# Tuning a minibinder against a Uma2 family endonuclease

A methionine, set on a helix near a glutamine and an alanine, was the most distinctive residue of this site. The target was a Uma2 family endonuclease from the PVC group of bacteria, possibly just one domain of it. All structures and outcomes here were computed, and none was checked by experiment.

Target sequence: MPSLLDKEPVRRAALKVTVDQYHAMGAAGVISERTELLRGVIVEKMGKSPLHSCACQIIHDLMLAIIPTGLQLRRGQPITLEDSEPEPDLALVEGGPADFLHRHPSSALLVVEVAVSSEDLDREKAAIYASGGIPEYWLVLPAERRVEVHLAPQNGAYTTVRPLGEAEALQPAALPGTSIPVRSILPP

Starting binder, 63 residues: SEDKQEEKLVKMLKIILKSEGIDMSDESLKKEIRKVKEENGFKDFDNFMEILAALIAEIRERR

Predicted complex (target, then binder):
């Protein structure tokens, strides 16, 4: 008798969890709080290194000081998309906390992911955010001391990707007239 | 515990199968879980998501 392991590639391709099913599992208490849903696959989140946590805190504090009334900066909270519910390190979202009392936001003006050692994982997330129509996505690489700015989502991909080094500056579209030196969002 | 992990699999299976119009009892699902674990040599629930995927594939194939 063939074992189930011999069918694994077909089995994995056949099992997709919808966002509604994912929410039902969460409500039933059967999935870990340390998960996210990525294109129908429940993925366990990796532990946060000190470098990752430090970079996230620096970015959060800097951006919180400059965002205008009417925007909020969410940290590690879900965004509900069509086939995914990622939990980005930071998300700039319109409105206040009470606007999301009963459901998570379905969009963001800017998403930030901090990746310490595994860029390939966050490149799949770029496609997910682009498919969700997120207009701006930052992949922050603190060990490499650079940021990739992803813009102009179209057909499930960002059509503009700008690598920025320490001497360059971020200009978030959602915060017109601001200029944030890349070095200022990286740990010393 | 093993019993708590089995109950989680039962709940997850019910959620997925309900959306496909398949209604199976808790006892039937537990039997399927145990069968898949035994047939594949899974000794515990360390392969939780793989067990779930395998079970759904087997149940779908019987339909």
């Amino acid at each position: 008798m063939p074992s189930l392991l011999d069918k694994e590639p077909v089995r994995r391709a056949a099992l997709k969890v919808t966002v509604d099913q994912y929410h039902a599992m969460g409500a039933a208490g059967v999935i870990s709080e340390r998960t996210e849903l990525l294109r129908g696959v429940i993925v366990e989140k990796m532990g946060k290194s000190p470098l990752h946590s430090c970079a996230c805190q620096i970015i959060h504090d800097l951006m919180l000081a400059i965002i205008p009334t009417g925007l909020q900066l969410r940290r590690g909270q879900p965004i509900t998309l069509e086939d995914s519910e990622p939990e980005p390190d930071l998300a700039l979202v319109e409105g206040g906390p009470a606007d999301f009392l009963h459901r998570h936001p379905s969009s963001a003006l800017l998403v930030v992911e901090v990746a310490v050692s595994s860029e390939d994982l966050d490149r799949e997330k770029a496609a997910i955010y682009a498919s969700g129509g997120i207009p701006e996505y930052w992949l922050v690489l603190p060990a490499e001391r650079r940021v990739e700015v992803h813009l102009a989502p179209q057909n499930g991909a960002y059509t503009t990707v700008r690598p920025l080094g320490e001497a360059e500056a971020l200009q978030p579209a959602a915060l017109p007239g601001t200029s944030i030196p890349v070095r200022s969002i990286l740990p010393p | 515990s093993e019993d708590k992990q089995e109950e989680k699999l039962v709940k997850m299976l019910k959620i997925i199968l309900k959306s496909e119009g398949i209604d199976m009892s808790d006892e039937s699902l537990k039997k399927e879980i145990r069968k898949v674990k035994e047939e594949n040599g899974f000794k515990d629930f360390d392969n939780f998501m793989e067990i779930l995927a395998a079970l759904i594939a087997e149940i779908r194939e019987r339909r």

The binder's first helix lay against the target's Gln21, Ala24, Met25 and Val30, while its third helix met the target's Arg12, Leu15 and Ile42. Each step made substitutions in the running best, initially this starting binder.

## Step 1: Arg60 to Ile

With Arg60 changed to Ile, the binder was predicted to match the running best. Neither side chain, late in helix 3, kept steady contact with the target. Elsewhere, binder Met49 gained target Val41 and binder Ile56 lost target Leu15. Arg60 stayed.

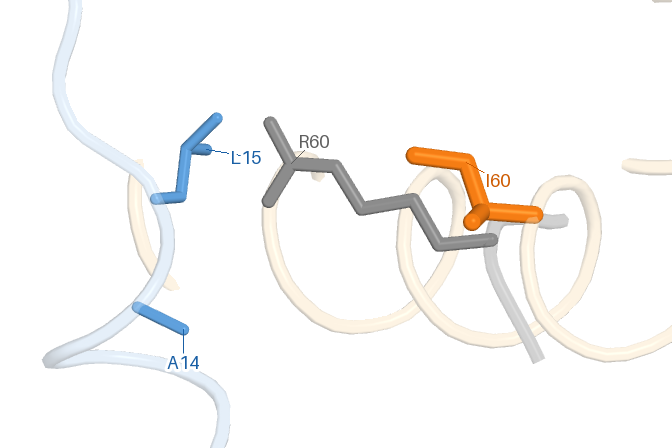
Arg60 to Ile near target Ala14 and Leu15, with the old side chain gray, the new one orange and target residues blue. Only one of the repeated predictions is pictured each time, with dashes for its possible hydrogen bonds; only those that persist from model to model count as bonds in the text.

## Step 2: Glu50 to Phe and Ala53 to Arg

The variant with Glu50 to Phe and Ala53 to Arg was modelled as a weaker binder, with no reliable pose. In helix 3, Glu50 had formed a salt bridge with target Arg12, and Ala53 had rested on target Leu15. Either bulky replacement could have been responsible, and neither was kept.

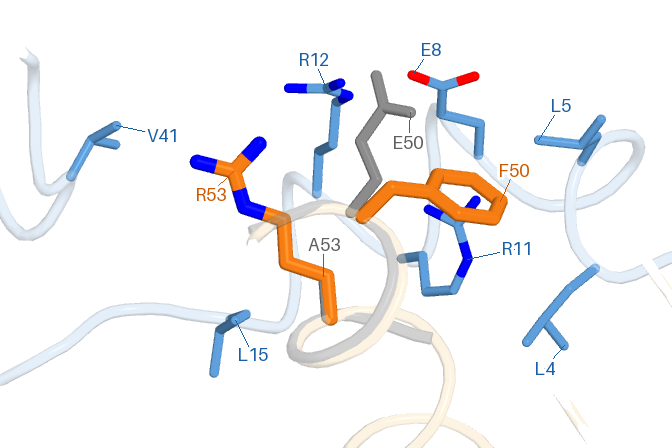
Glu50 to Phe and Ala53 to Arg, overlaid on the earlier pose, near target Glu8, Arg12 and Leu15.

## Step 3: Lys8 to Tyr

With Lys8 changed to Tyr, the binder was expected to hold the target about as firmly. Both helix 1 side chains leaned on target Val30, suggesting that a ring could stand in for lysine's hydrocarbon stem. Binder Ile16 gained target Leu15, while binder Glu50 lost its salt bridge. Lys8 remained.

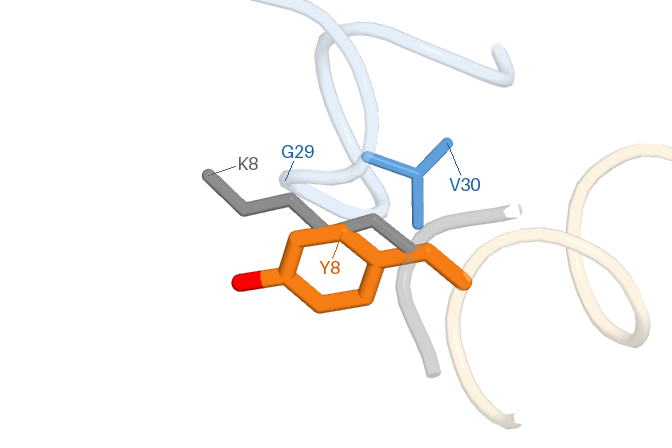
Lys8 to Tyr beside target Gly29 and Val30.

## Step 4: Ile16 to Ser

Ile16 to Ser was a probable impairment in the prediction. Ile16, in helix 1, had packed against target Met25, and the variant found no dependable pose. Small, polar serine presumably left that greasy side chain poorly covered. Ile16 stayed.

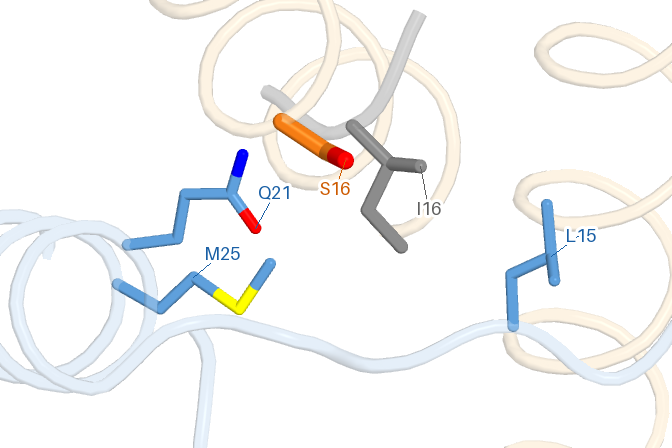
Ile16 to Ser near target Leu15, Gln21 and Met25.

## Step 5: Ile16 to Gln

The computed verdict on Ile16 to Gln was reduced binding, again without a trustworthy pose. Glutamine is longer than serine but also polar, so the two results suggested that target Met25 needed a nonpolar partner here. Ile16 was retained.

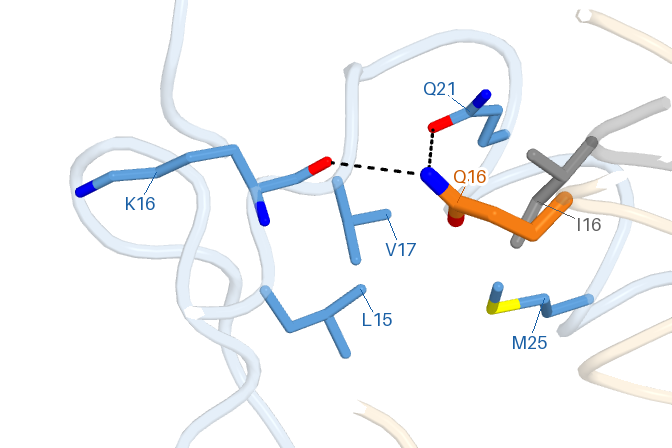
Ile16 to Gln near target Leu15, Val17 and Met25.

## Step 6: Lys11 to Met

Lys11 to Met was predicted to leave binding about the same. Both residues reached target Val30 from helix 1, so the contact apparently did not depend on lysine's charge. The substitution was not kept.

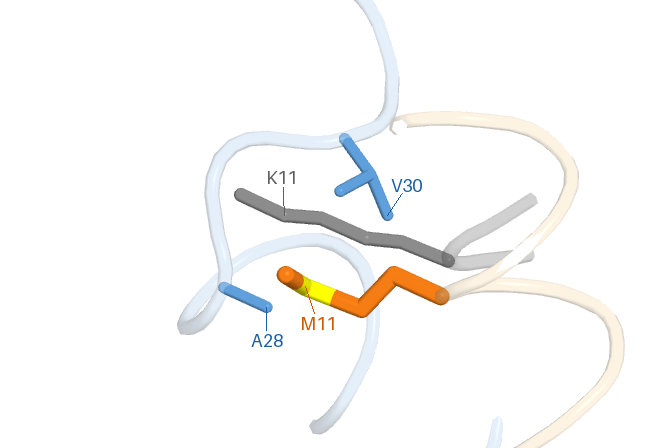
Lys11 to Met beside target Ala28 and Val30.

## Step 7: Glu50 to Gln

Changing Glu50 to Gln gave a predicted tie with the running best. Glu50 had paired with target Arg12 but also sat near the like-charged target Glu8, whereas glutamine only grazed target Arg11. Losing an attraction and a repulsion together may have evened out. Glu50 stayed.

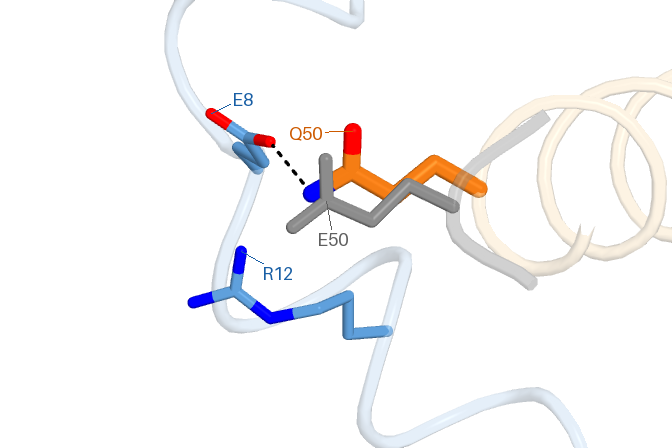
Glu50 to Gln near target Glu8 and Arg12.

## Step 8: Ile15 to Tyr

The Ile15 to Tyr variant was modelled as a far weaker binder and had no reliable pose. Ile15, in helix 1, had nestled among target Gln21, Ala24 and Met25. A large phenol ring probably could not fit that space. Ile15 remained.

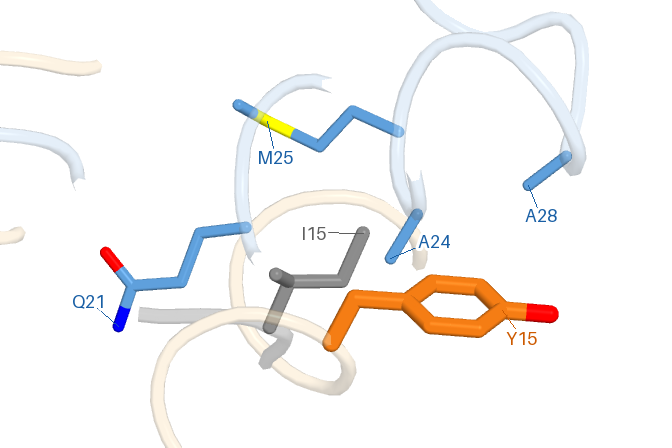
Ile15 to Tyr among target Gln21, Ala24, Met25 and Ala28.

## Step 9: Glu61 to Lys

With Glu61 changed to Lys, the predicted hold was about as firm. Neither residue steadily touched the target from the end of helix 3, which probably explained why reversing the charge mattered little. Glu61 stayed.

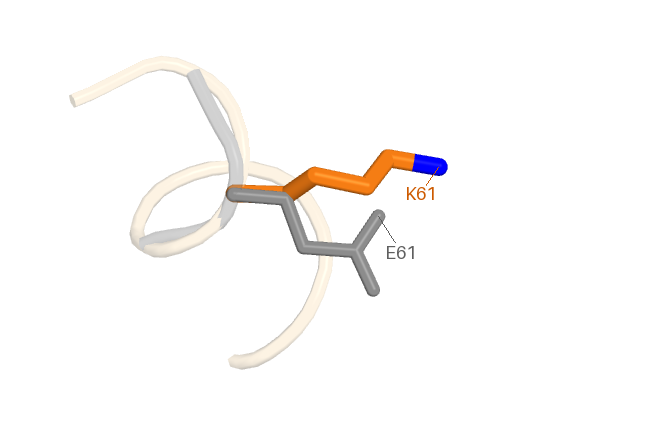
Glu61 to Lys, with the old binder overlaid on the new pose and no target residue close enough to draw.

## Step 10: Ser19 to Asp

Ser19 to Asp came out as a large predicted improvement. Both helix 1 residues hydrogen-bonded to target Gln21, so the contacts alone did not explain the gain. A charged carboxylate may have accepted the glutamine's hydrogen bond better than a hydroxyl could. This variant became the running best.

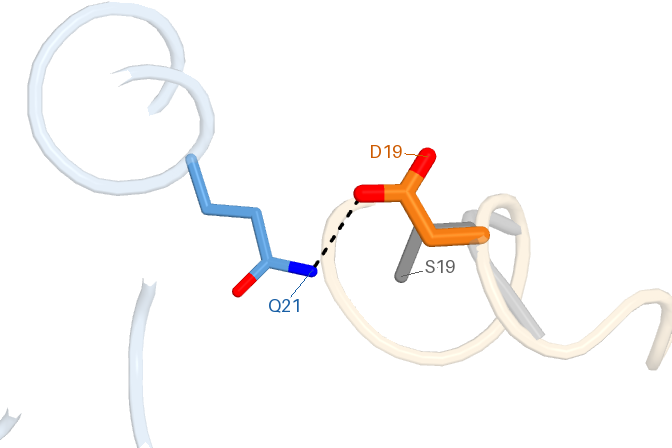
Ser19 to Asp beside target Gln21.

## Step 11: Glu50 to Phe

The computed verdict on Glu50 to Phe was essentially unchanged binding. The ring traded the charged contacts with target Glu8 and Arg12 for packing on target Leu4. This cast suspicion on Arg53 in step 2, although the binder had since gained Asp19. Glu50 was retained.

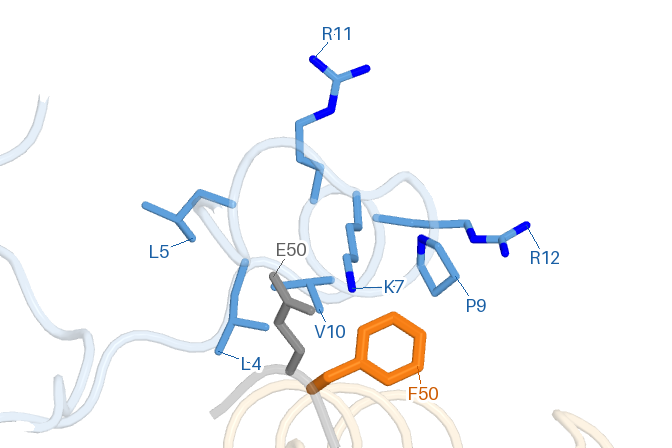
Glu50 to Phe near target Leu4, Arg11 and Arg12.

## Step 12: Asn40 to His

Asn40 to His was expected to make binding stronger. Asn40, in helix 2, had brushed target Pro2, Ser3 and Leu4, while histidine brushed only Ser3. These faint contacts did not account for the gain. His40 joined the running best.

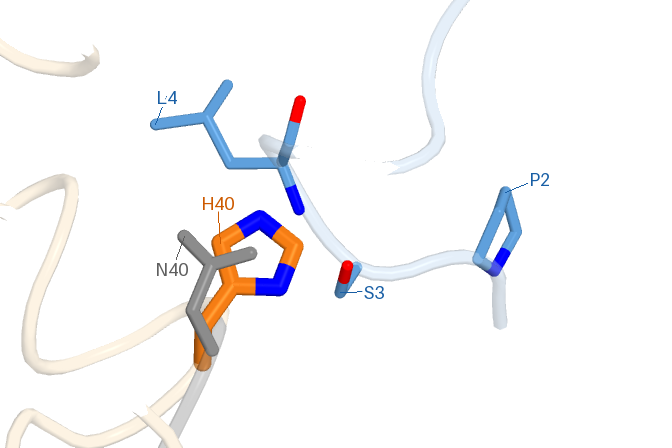
Asn40 to His near target Pro2, Ser3 and Leu4.

## Step 13: Lys11 to Ile and Ala54 to Phe

Together, Lys11 to Ile and Ala54 to Phe were predicted to outperform the running best. Ile11 kept the contact with target Val30. In helix 3, Ala54 had touched target Leu4, and Phe54 reached target Arg11 as well, plausibly covering more nonpolar surface.

The pose shifted, parting binder Met12 from target Ile31 and binder Leu52 from target Leu15. Neither substitution was tested alone, so the credit could not be divided. Both were carried forward.

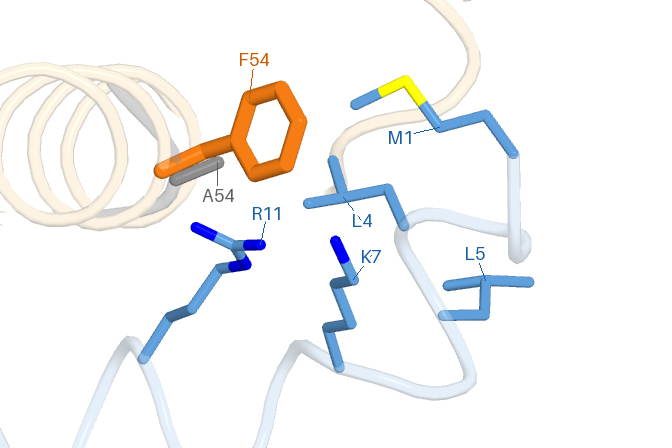
Ala54 to Phe near target Leu4, Leu5 and Arg11.

## Step 14: Met49 to Arg

The Met49 to Arg variant was modelled as a poorer binder. From helix 3, Met49 had packed on target Leu15, Val17, Val41 and Ile42. Arginine kept only Ile42, although binder Ile16 gained target Val17. A charged group probably suited this hydrophobic patch badly, and Met49 stayed.

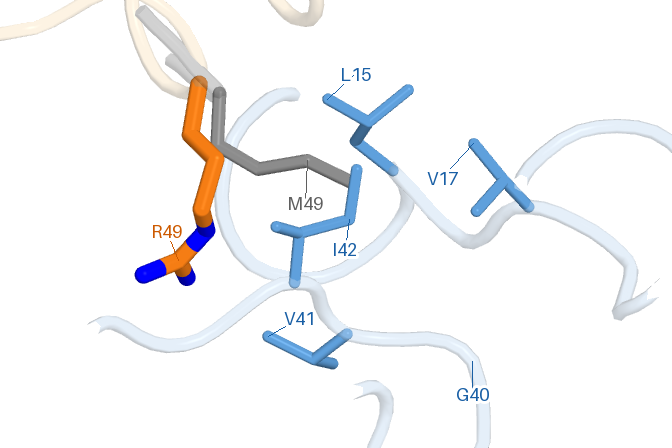
Met49 to Arg among target Leu15, Val17, Val41 and Ile42.

## Step 15: Ile56 to Leu

With Ile56 changed to Leu, the predicted hold was less firm. Both helix 3 residues only skimmed target Leu15, but the pose moved. Binder Ile16, Phe48 and Met49 lost target Leu15, Ile42 and Val17, respectively. Binder Leu52 regained target Leu15 and binder Glu50 formed a salt bridge with target Lys7, apparently without making up the loss. Ile56 remained.

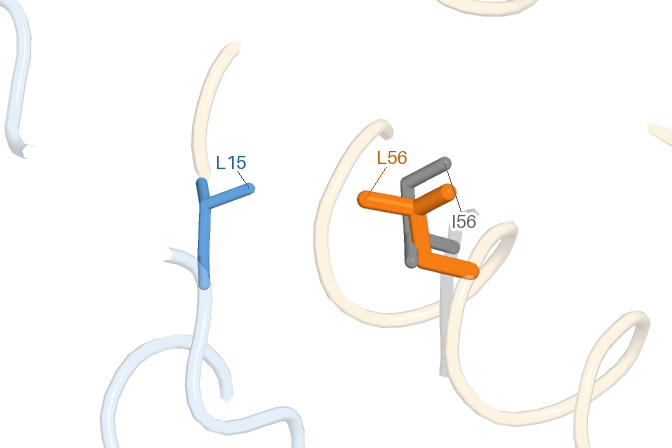
Ile56 to Leu beside target Leu15.

## Step 16: Asp19 to Ser and Ala57 to Glu

Asp19 to Ser with Ala57 to Glu was a probable impairment in the model. Ser19 still hydrogen-bonded to target Gln21, but Glu57, in helix 3, lost alanine's packing on target Arg11. In the shifted pose, binder Phe48 left target Ile42 and binder Leu52 met target Leu15. Step 10 made the loss of Asp19 a plausible cause, though Glu57 may have contributed. Neither substitution was kept.

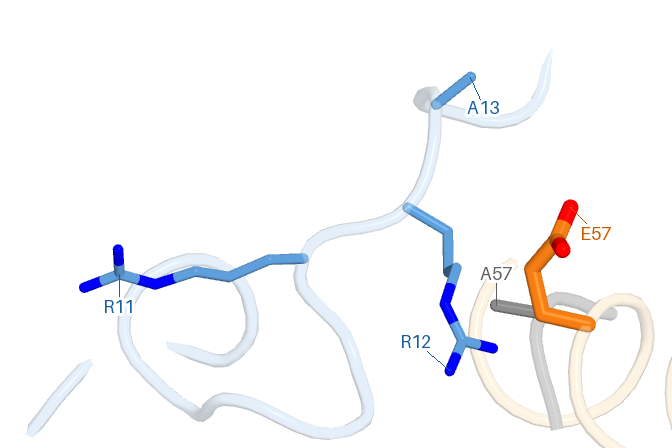
Ala57 to Glu near target Arg11, Arg12 and Ala13.

## Step 17: Leu9 to Met

The computed verdict on Leu9 to Met was little change in binding. Neither helix 1 residue made steady target contact. The pose shifted nonetheless: binder Leu52 gained target Leu15, while binder Phe48 lost target Ile42 and binder Met49 lost target Val17 and Val41. Lost packing therefore did not always bring a predicted penalty. Leu9 stayed.

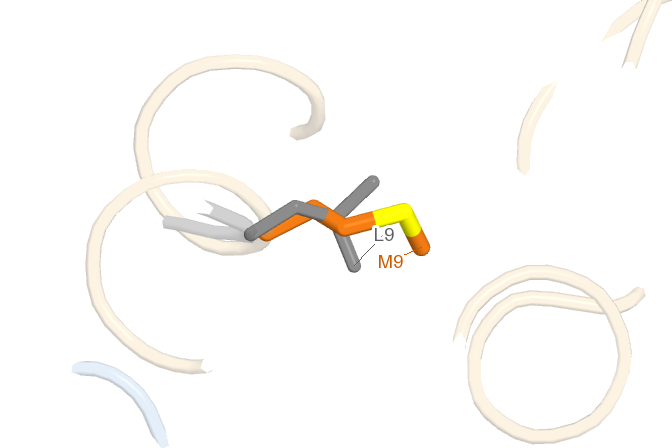
Leu9 to Met, with no target residue close enough to draw.

## Step 18: Glu39 to Asp

Glu39 to Asp was expected to make binding neither stronger nor weaker. The substitution shortened an acidic side chain in helix 2, and neither version steadily touched the target. Glu39 was retained.

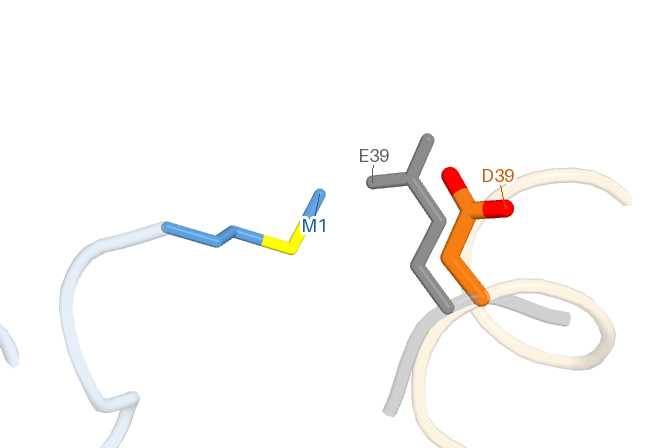
Glu39 to Asp near target Met1.

## What this target wants

The best design came from step 13 and carried Ile11, Asp19, His40 and Phe54. It was predicted to bind far better than the starting binder, with a confidently modelled interface.

Final binder: SEDKQEEKLVIMLKIILKDEGIDMSDESLKKEIRKVKEEHGFKDFDNFMEILAFLIAEIRERR

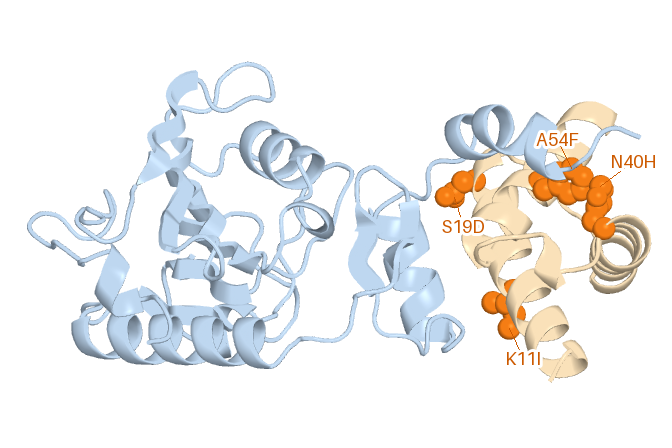
The final complex, with the target pale blue, the binder pale orange and side chains that differ from the start as orange spheres.

On binder helix 1, the predictions favored aliphatic Ile15 and Ile16 against target Met25, alongside Met12. Aspartate at position 19, facing target Gln21, gave the largest single gain. Binder positions 8 and 11 accepted varied side chains able to pack on target Val30.

On helix 3, they favored nonpolar Met49 against target Leu15, Val17, Val41 and Ile42, and isoleucine over leucine at position 56. The best design also kept small alanines at 53 and 57, laid Phe54 against target Leu4 and Arg11, and paired its Glu58 with that arginine. Binder position 50 did not need its charge, and His40 in helix 2 helped for unclear reasons.

The predictions argued against a bulky ring at binder position 15, polar residues at 16, arginine at 49 and, less certainly, arginine at 53.